# A nanobody against a gammaproteobacterial N-acetyltransferase domain

How does a binder hold a surface that mixes exposed backbone, small hydrophobic patches and charged side chains? Polar groups give up water on binding and need partners in return, while nonpolar groups need a close fit. Our target, an N-acetyltransferase domain-containing protein from Gammaproteobacteria, poses this problem where a strand runs beside a helix. All structures and binding changes here are computed, and none is measured in the lab.

Target: MEITIRLIETESIEDKGIFETLFREYLSGFSVELDLSVIAQLFALPYLHGFISFVDNKPAGFAVCFESFSTYRAQRVMNIHDFMVSDNFRGKGVGKAQLNGIEQYCRDNDYLKITLEVGDDNVAAKKLYSSLDYEDYRLVLKGQQHWQKYLN

Starting nanobody: QVQLVETGGGLVQAGGSLRLSCAASGRTSILPTMAWFRQAPGTEREFVALINKSGDTRYADSVKGRFVISRDNDKNMAYLQMNSLKSEDTAIYYCGATKEFIISSTVSPSLIDYWGQGTQVTVSS

Predicted structure:
Amino acid sequence: MEITIRLIETESIEDKGIFETLFREYLSGFSVELDLSVIAQLFALPYLHGFISFVDNKPAGFAVCFESFSTYRAQRVMNIHDFMVSDNFRGKGVGKAQLNGIEQYCRDNDYLKITLEVGDDNVAAKKLYSSLDYEDYRLVLKGQQHWQKYLN
Amino acid sequence: QVQLVETGGGLVQAGGSLRLSCAASGRTSILPTMAWFRQAPGTEREFVALINKSGDTRYADSVKGRFVISRDNDKNMAYLQMNSLKSEDTAIYYCGATKEFIISSTVSPSLIDYWGQGTQVTVSS
Repeated sequence: MEITIRLIETESIEDKGIFETLFREYLSGFSVELDLSVIAQLFALPYLHGFISFVDNKPAGFAVCFESFSTYRAQRVMNIHDFMVSDNFRGKGVGKAQLNGIEQYCRDNDYLKITLEVGDDNVAAKKLYSSLDYEDYRLVLKGQQHWQKYLN
Repeated sequence: QVQLVETGGGLVQAGGSLRLSCAASGRTSILPTMAWFRQAPGTEREFVALINKSGDTRYADSVKGRFVISRDNDKNMAYLQMNSLKSEDTAIYYCGATKEFIISSTVSPSLIDYWGQGTQVTVSS
């Protein structure tokens, strides 16, 4: 079983089509209809880093990532916003391979760290992330809080 | 379009060494994966080594400990240092490159986007 991952080329019709198919599957699990204008807006963002994973050259999953910047370290930070493995490829190690590929991309491009959010009840995802040395920063960095305000 | 050109092939005695070079040219960013494959007469093209942009490497079991892949990202070059050569290393050696990060241990020719024309390595006994 051959597993690969690549960065989405936002001008690629092929990459966009593969992403649309996988993203539609992803949204169906949340009872959300795909709005193609969302994909068009997403692909126009200069800080988007999208990834598609393949198993034996077949699309198997995707990640939607956004970068930010640490001013103290003068290095970029990669946030994994959406992370998906297609149901047809579950239980085959694709999720771990997808994370490994994103990490390699980040190392190749001098990123400081990777961040993500995971639901407290998502035992499978938490086990996957901890197996690759991700940590819950609430347990490590107790002096910092994240605050928000909705503007509409 | 990426073009790959291999150099450094030739005839060498068993136990000897050769260094292969691969020059990448064309209007493209530095590709994340460069690799060497080889093909002996009557066989399929087989994986030898790969190297990613940050310098992490992987080798076929048959060459591990004897061959060293490296790359120079500034010159867009990849190299294969072949030491302790054996007659079974006789083959045409191909440089390959892809935009894919190859995560699984299996590395087939189908994962490679661009190929060089190959360079002959002949190991005499």

Numbering is sequential along each chain, with no antibody scheme. Initially, the binder's CDR3 loop pairs with the target strand at Ile3 and Ile5, while CDR2 meets the target helix around Gln104 and Asp108. Each variant is built on the baseline, the best design so far, and compared with it.

1. Q: What does I103S, in the binder's CDR3, do?

A: The predicted effect is strongly negative, and no reliable complex emerges. Binder Ile103 pairs its backbone with target Ile3 and rests its side chain against target Ile5, Ala97, Asn100 and Gly101. Small, polar serine probably leaves this space between strand and helix unfilled.

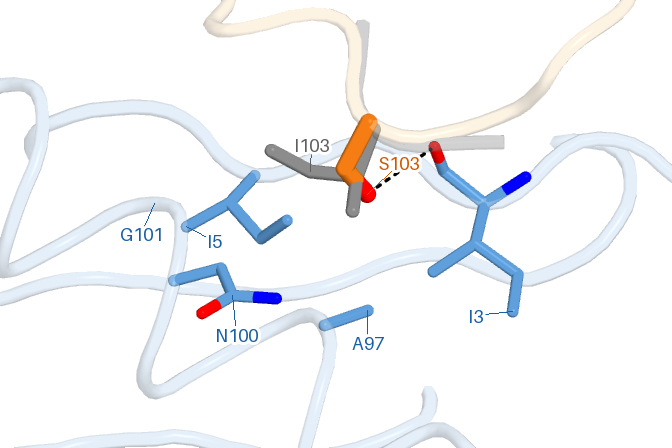
I103S beside target Ile3, Ile5, Ala97, Asn100 and Gly101, with the old side chain gray, the new one orange and target residues blue. Dashes in these pictures mark polar contacts in a single prediction; the text follows the consensus of the predictions, so the two can differ.

2. Q: How does F101S, in the same loop, fare?

A: It scores below the baseline. Serine keeps the backbone hydrogen bond to target Ile5 but loses the ring's packing against target Ile5, Gln104 and Tyr105. Binder Ile102 and Thr106 also lose contacts, suggesting that the ring helps seat the loop.

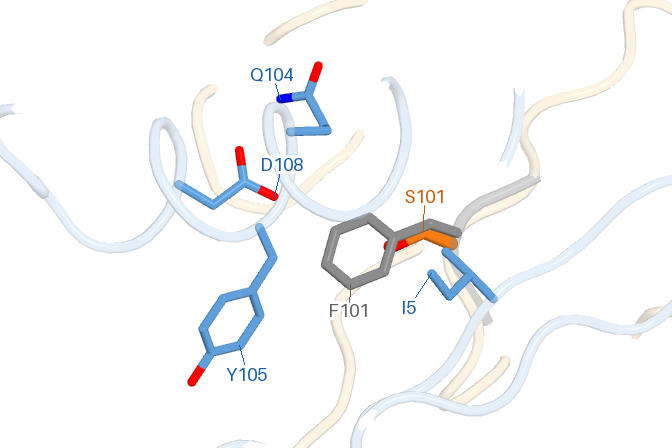
F101S with target Ile5, Gln104, Tyr105 and Asp108.

3. Q: What about L111F, late in CDR3?

A: It is predicted to diminish binding sharply, leaving the pose uncertain. Binder Leu111 lies against target Glu2 and Thr4. Phenylalanine is also hydrophobic, but its rigid ring may not fit there.

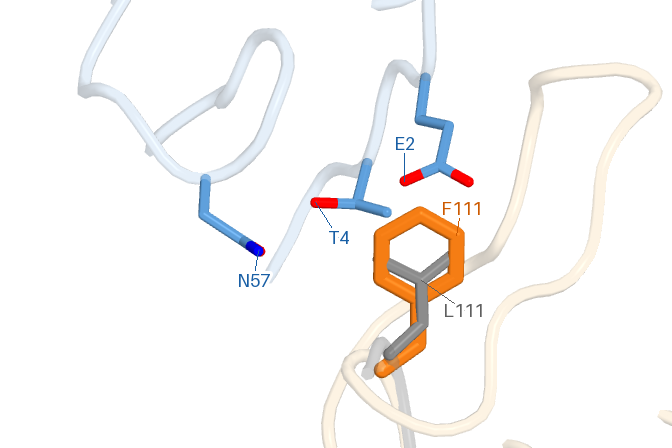
L111F with target Glu2, Thr4 and Asn57.

4. Q: And V107L, which adds one carbon to a CDR3 side chain?

A: This scores far below the baseline, with no dependable placement. Binder Val107 only grazes target Glu2, so its contacts do not explain the loss. Valine may help shape the loop itself.

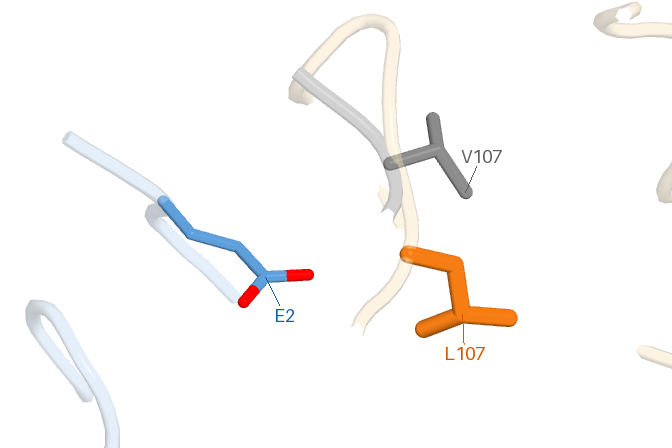
V107L near target Glu2.

5. Q: What follows from S104I in CDR3?

A: The predicted effect is heavily negative, and the docking becomes unreliable. Binder Ser104 sits against target Glu2 and Ile3, bonding to the Ile3 backbone through both its own backbone and its hydroxyl. Isoleucine adds bulk and cannot supply that side-chain hydrogen bond.

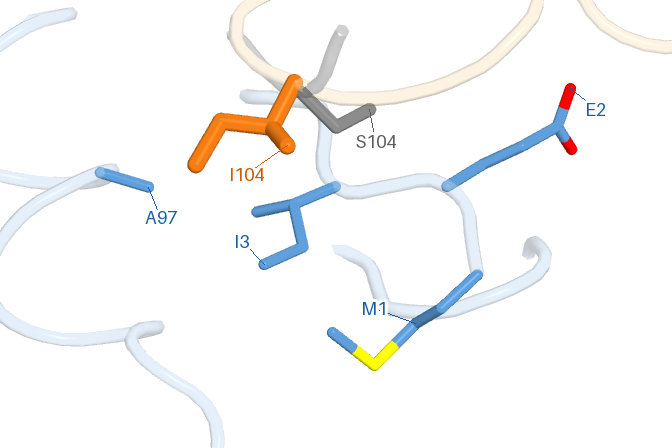
S104I with target Met1, Glu2, Ile3 and Ala97.

6. Q: How does F101D, an acid in place of the CDR3 ring, compare?

A: It falls far below the baseline, without a trustworthy pose. Aspartate cannot reproduce the ring's broad contact with target Ile5, Gln104 and Tyr105, and nearby target Asp108 may repel it.

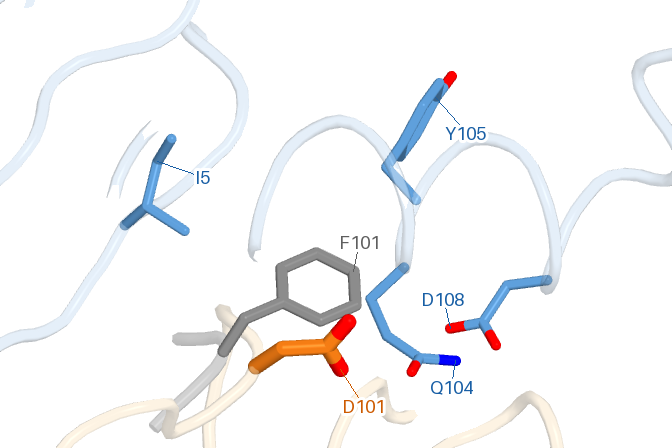
F101D laid onto the baseline pose, with target Ile5, Gln104, Tyr105 and Asp108.

7. Q: What happens with S108Q in CDR3?

A: Predicted binding drops steeply, and no clear arrangement remains. Binder Ser108 hydrogen-bonds to target Glu2 through backbone and side chain. Glutamine can also donate hydrogen bonds, but probably reaches too far to preserve this geometry.

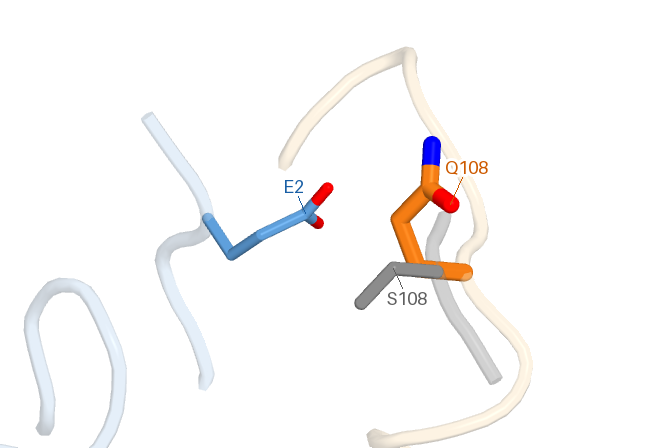
S108Q beside target Glu2.

8. Q: Moving to CDR2, what does S54R do?

A: The predicted effect is neutral, so the baseline stays. Serine's hydrogen bonds to target Gln104 and Asp108 disappear, and arginine lies against target Arg107 despite their like charges. Binder Phe101 also loses contact with target Ile5. The new packing may offset these losses, though the contacts do not settle it.

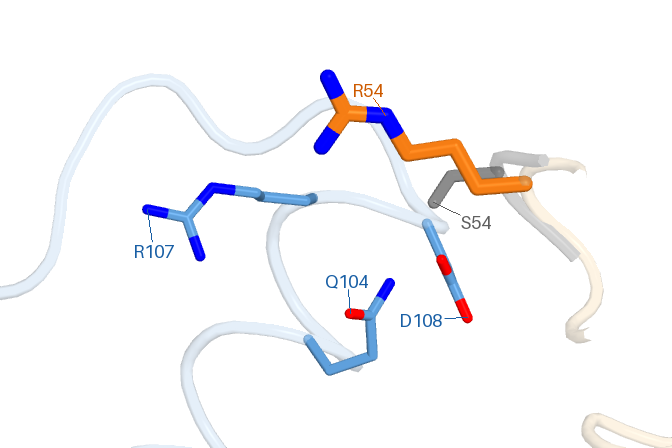
S54R with target Gln104, Arg107 and Asp108.

9. Q: Back in CDR3, how does S104Q fare?

A: It scores far below the baseline, and its placement is doubtful. Glutamine is polar, but presumably too long to meet the target Ile3 backbone as serine's hydroxyl does.

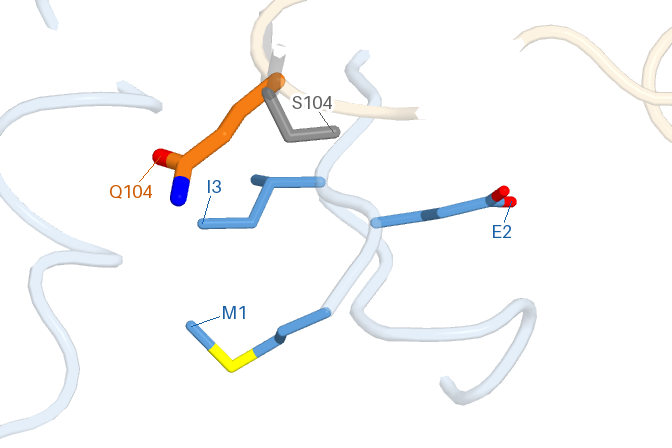
S104Q with target Met1, Glu2 and Ile3.

10. Q: What does I103Y, a larger CDR3 side chain, bring?

A: The predicted effect is severely negative, with no credible complex. Tyrosine probably overfills the space isoleucine occupies by target Ile5, Ala97 and Gly101. Together with the serine result, this suggests a need for a medium-sized hydrophobic group.

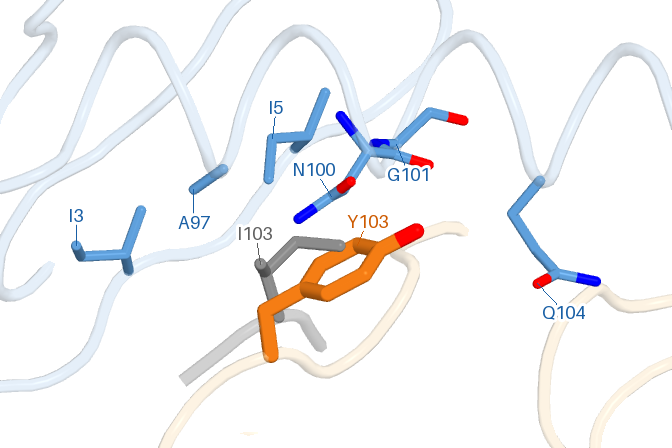
I103Y with target Ile3, Ile5, Ala97, Asn100, Gly101 and Gln104.

11. Q: What about K53F in CDR2?

A: It is predicted to diminish binding greatly, and the pose is unresolved. Binder Lys53 lies along target Asp108 and hydrogen-bonds to target Asn109. A flexible, positive side chain likely suits this polar, acidic patch better than a nonpolar ring.

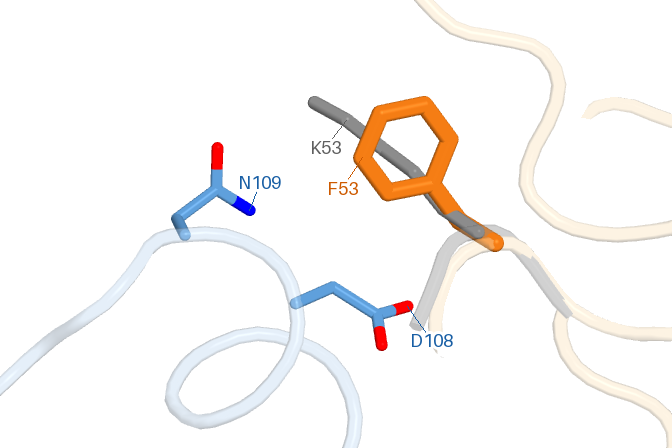
K53F with target Asp108 and Asn109.

12. Q: How does L111Y, in CDR3, compare?

A: It too scores far below the baseline, lacking a convincing pose. Adding a hydroxyl does not rescue the ring, which suggests that leucine's size and shape matter beside target Glu2 and Thr4.

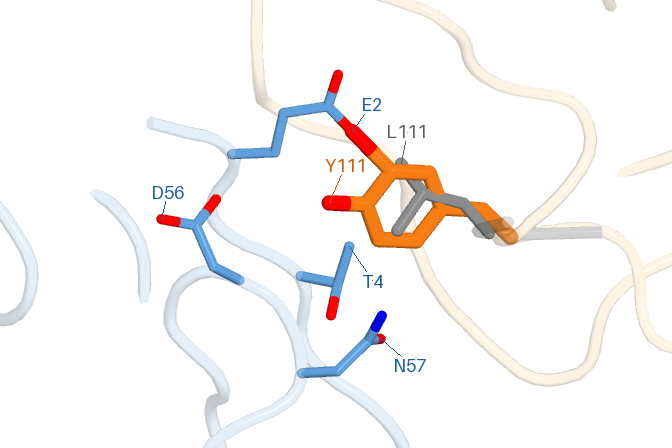
L111Y with target Glu2, Thr4, Asp56 and Asn57.

13. Q: What follows from N52I in CDR2?

A: It is predicted to boost binding and becomes the baseline. Asparagine's hydrogen bond to target Gln104 goes, while isoleucine contacts both Gln104 and target Asp108. Binder Lys53 trades its bond to target Asn109 for a backbone bond to Asp108. Binder Ser54 loses its Gln104 bond but meets target Arg107, and binder Lys99 loses its salt bridge to target Glu9. Covering the carbon portions of polar side chains apparently outweighs these losses.

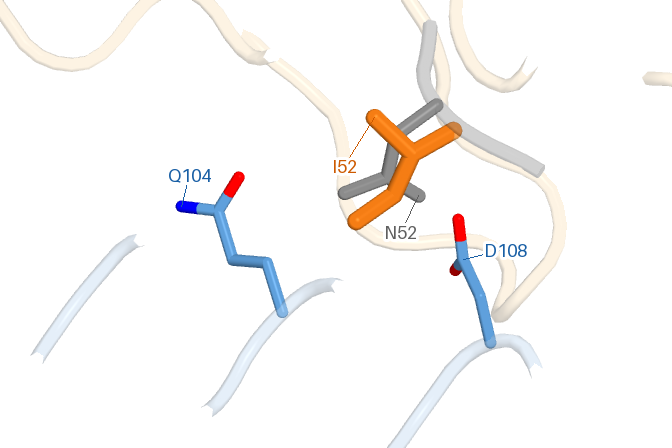
N52I with target Gln104 and Asp108.

14. Q: On this baseline, what does S54N do in CDR2?

A: The predicted effect is strongly negative, leaving no secure pose. Serine hydrogen-bonds to target Asp108 and touches target Arg107, and asparagine may disturb that fit. Size alone is a poor explanation, since arginine is tolerated in the starting design.

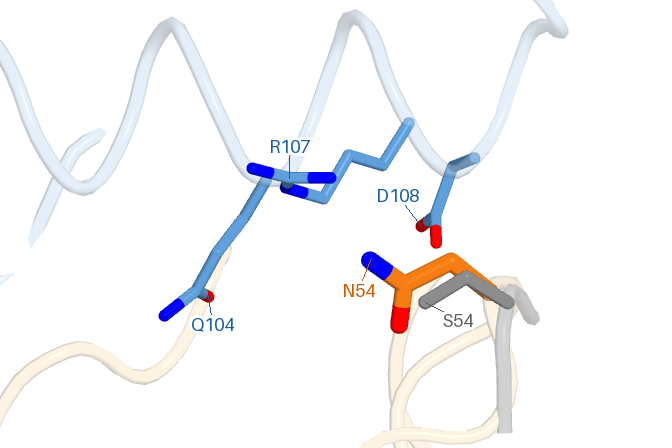
S54N laid onto the baseline pose, with target Gln104, Arg107 and Asp108.

15. Q: And V107D in CDR3?

A: It scores far below the baseline, with the docking in doubt. Target Glu2 might repel aspartate, but neutral leucine also does badly here. A role for valine in loop shape would fit both results, though it remains an inference.

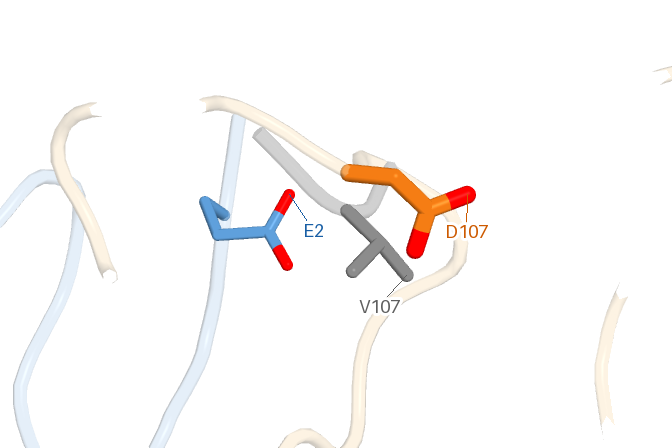
V107D near target Glu2.

16. Q: What happens with F101Y in CDR3?

A: This scores above the baseline and is carried forward with N52I. Tyrosine keeps the backbone bond to target Ile5 and the ring contacts with target Gln104, Tyr105 and Asp108, and its hydroxyl now hydrogen-bonds to Asp108. Binder Lys99 regains its salt bridge to target Glu9, while binder Ser54 leaves target Arg107. The gain plausibly comes from adding a polar partner while preserving the ring.

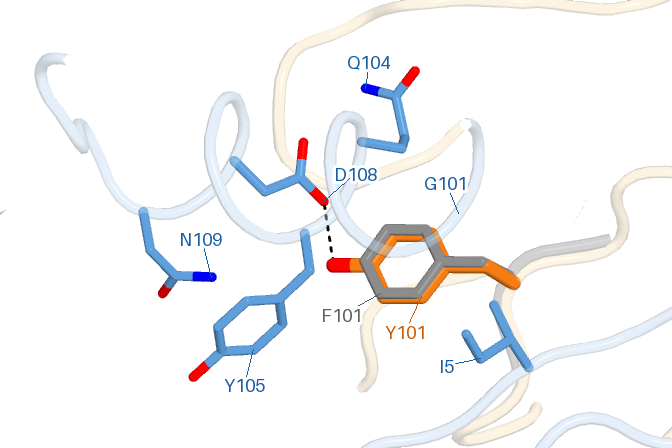
F101Y with target Ile5, Gly101, Gln104, Tyr105, Asp108 and Asn109.

17. Q: How does S104T, in CDR3, fare?

A: Predicted binding is essentially unchanged, and serine stays. Threonine still lies against target Glu2 and Ile3 and hydrogen-bonds to the backbones of target Met1 and Ile3. However, backbone pairing with Ile3 is lost here, as is binder Ile103's contact with target Gly101. A hydroxyl on a short side chain seems to be what isoleucine and glutamine lack.

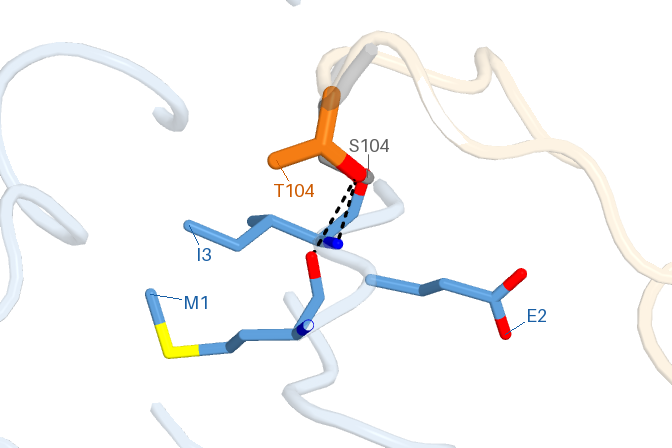
S104T with target Met1, Glu2 and Ile3.

18. Q: What does E100D, a shorter acid in CDR3, do?

A: The predicted effect is positive, and the substitution is kept. Aspartate retains the hydrogen bond to target Thr4 and the salt bridge to target Arg6, exchanging contact with target Phe54 for target Ile5. New salt bridges join binder Arg27, in CDR1, to target Glu9 and binder Lys99 to target Asp15. The shorter acid may draw the loop into a better position.

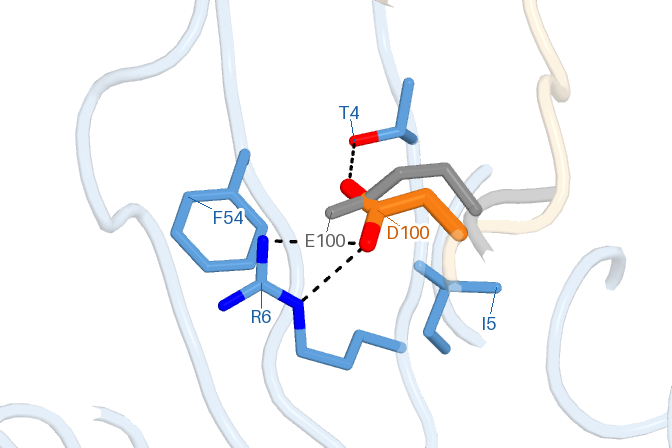
E100D with target Thr4, Ile5, Arg6 and Phe54.

The best design overall is N52I+F101Y+E100D, which scores far above the start and has a confidently predicted interface.

Final nanobody: QVQLVETGGGLVQAGGSLRLSCAASGRTSILPTMAWFRQAPGTEREFVALIIKSGDTRYADSVKGRFVISRDNDKNMAYLQMNSLKSEDTAIYYCGATKDYIISSTVSPSLIDYWGQGTQVTVSS

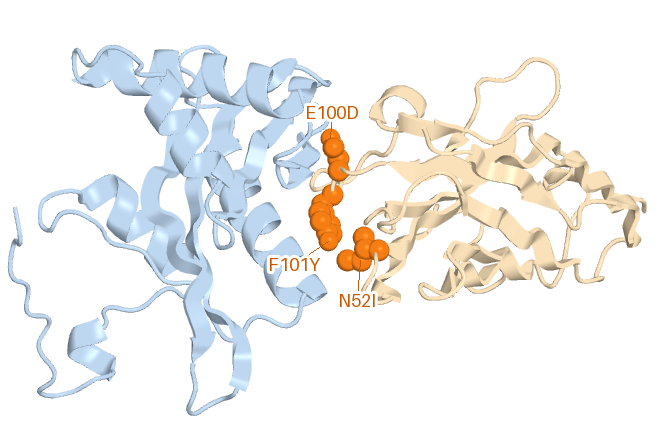
The final complex, with the target pale blue, the binder pale orange and the substituted side chains as orange spheres.

So what does this target want? The predictions favor a CDR3 that pairs with the target strand through the backbones of binder residues 101, 103 and 104. They favor a short acid at binder 100 facing target Arg6, a hydroxyl-bearing aromatic ring at 101 reaching target Asp108, and a medium-sized aliphatic group at 103 between strand and helix. Near target Glu2, they favor serine or threonine at binder 104, valine at 107, serine at 108 and leucine at 111.

Against the helix, the predictions favor hydrophobic isoleucine at binder 52, lysine at 53 and serine at 54, although arginine is tolerated there in the starting design. Binder Arg27 and Lys99 complement target Glu9 and Asp15 in the final model, but neither is tested by substitution.

The predictions argue against removing the ring at binder 101, placing rings at 53, 103 or 111, shrinking 103 to serine, using long side chains at 104 or 108, and putting asparagine at 54. They also warn against assuming that a residue with little target contact, such as binder Val107, is free to change.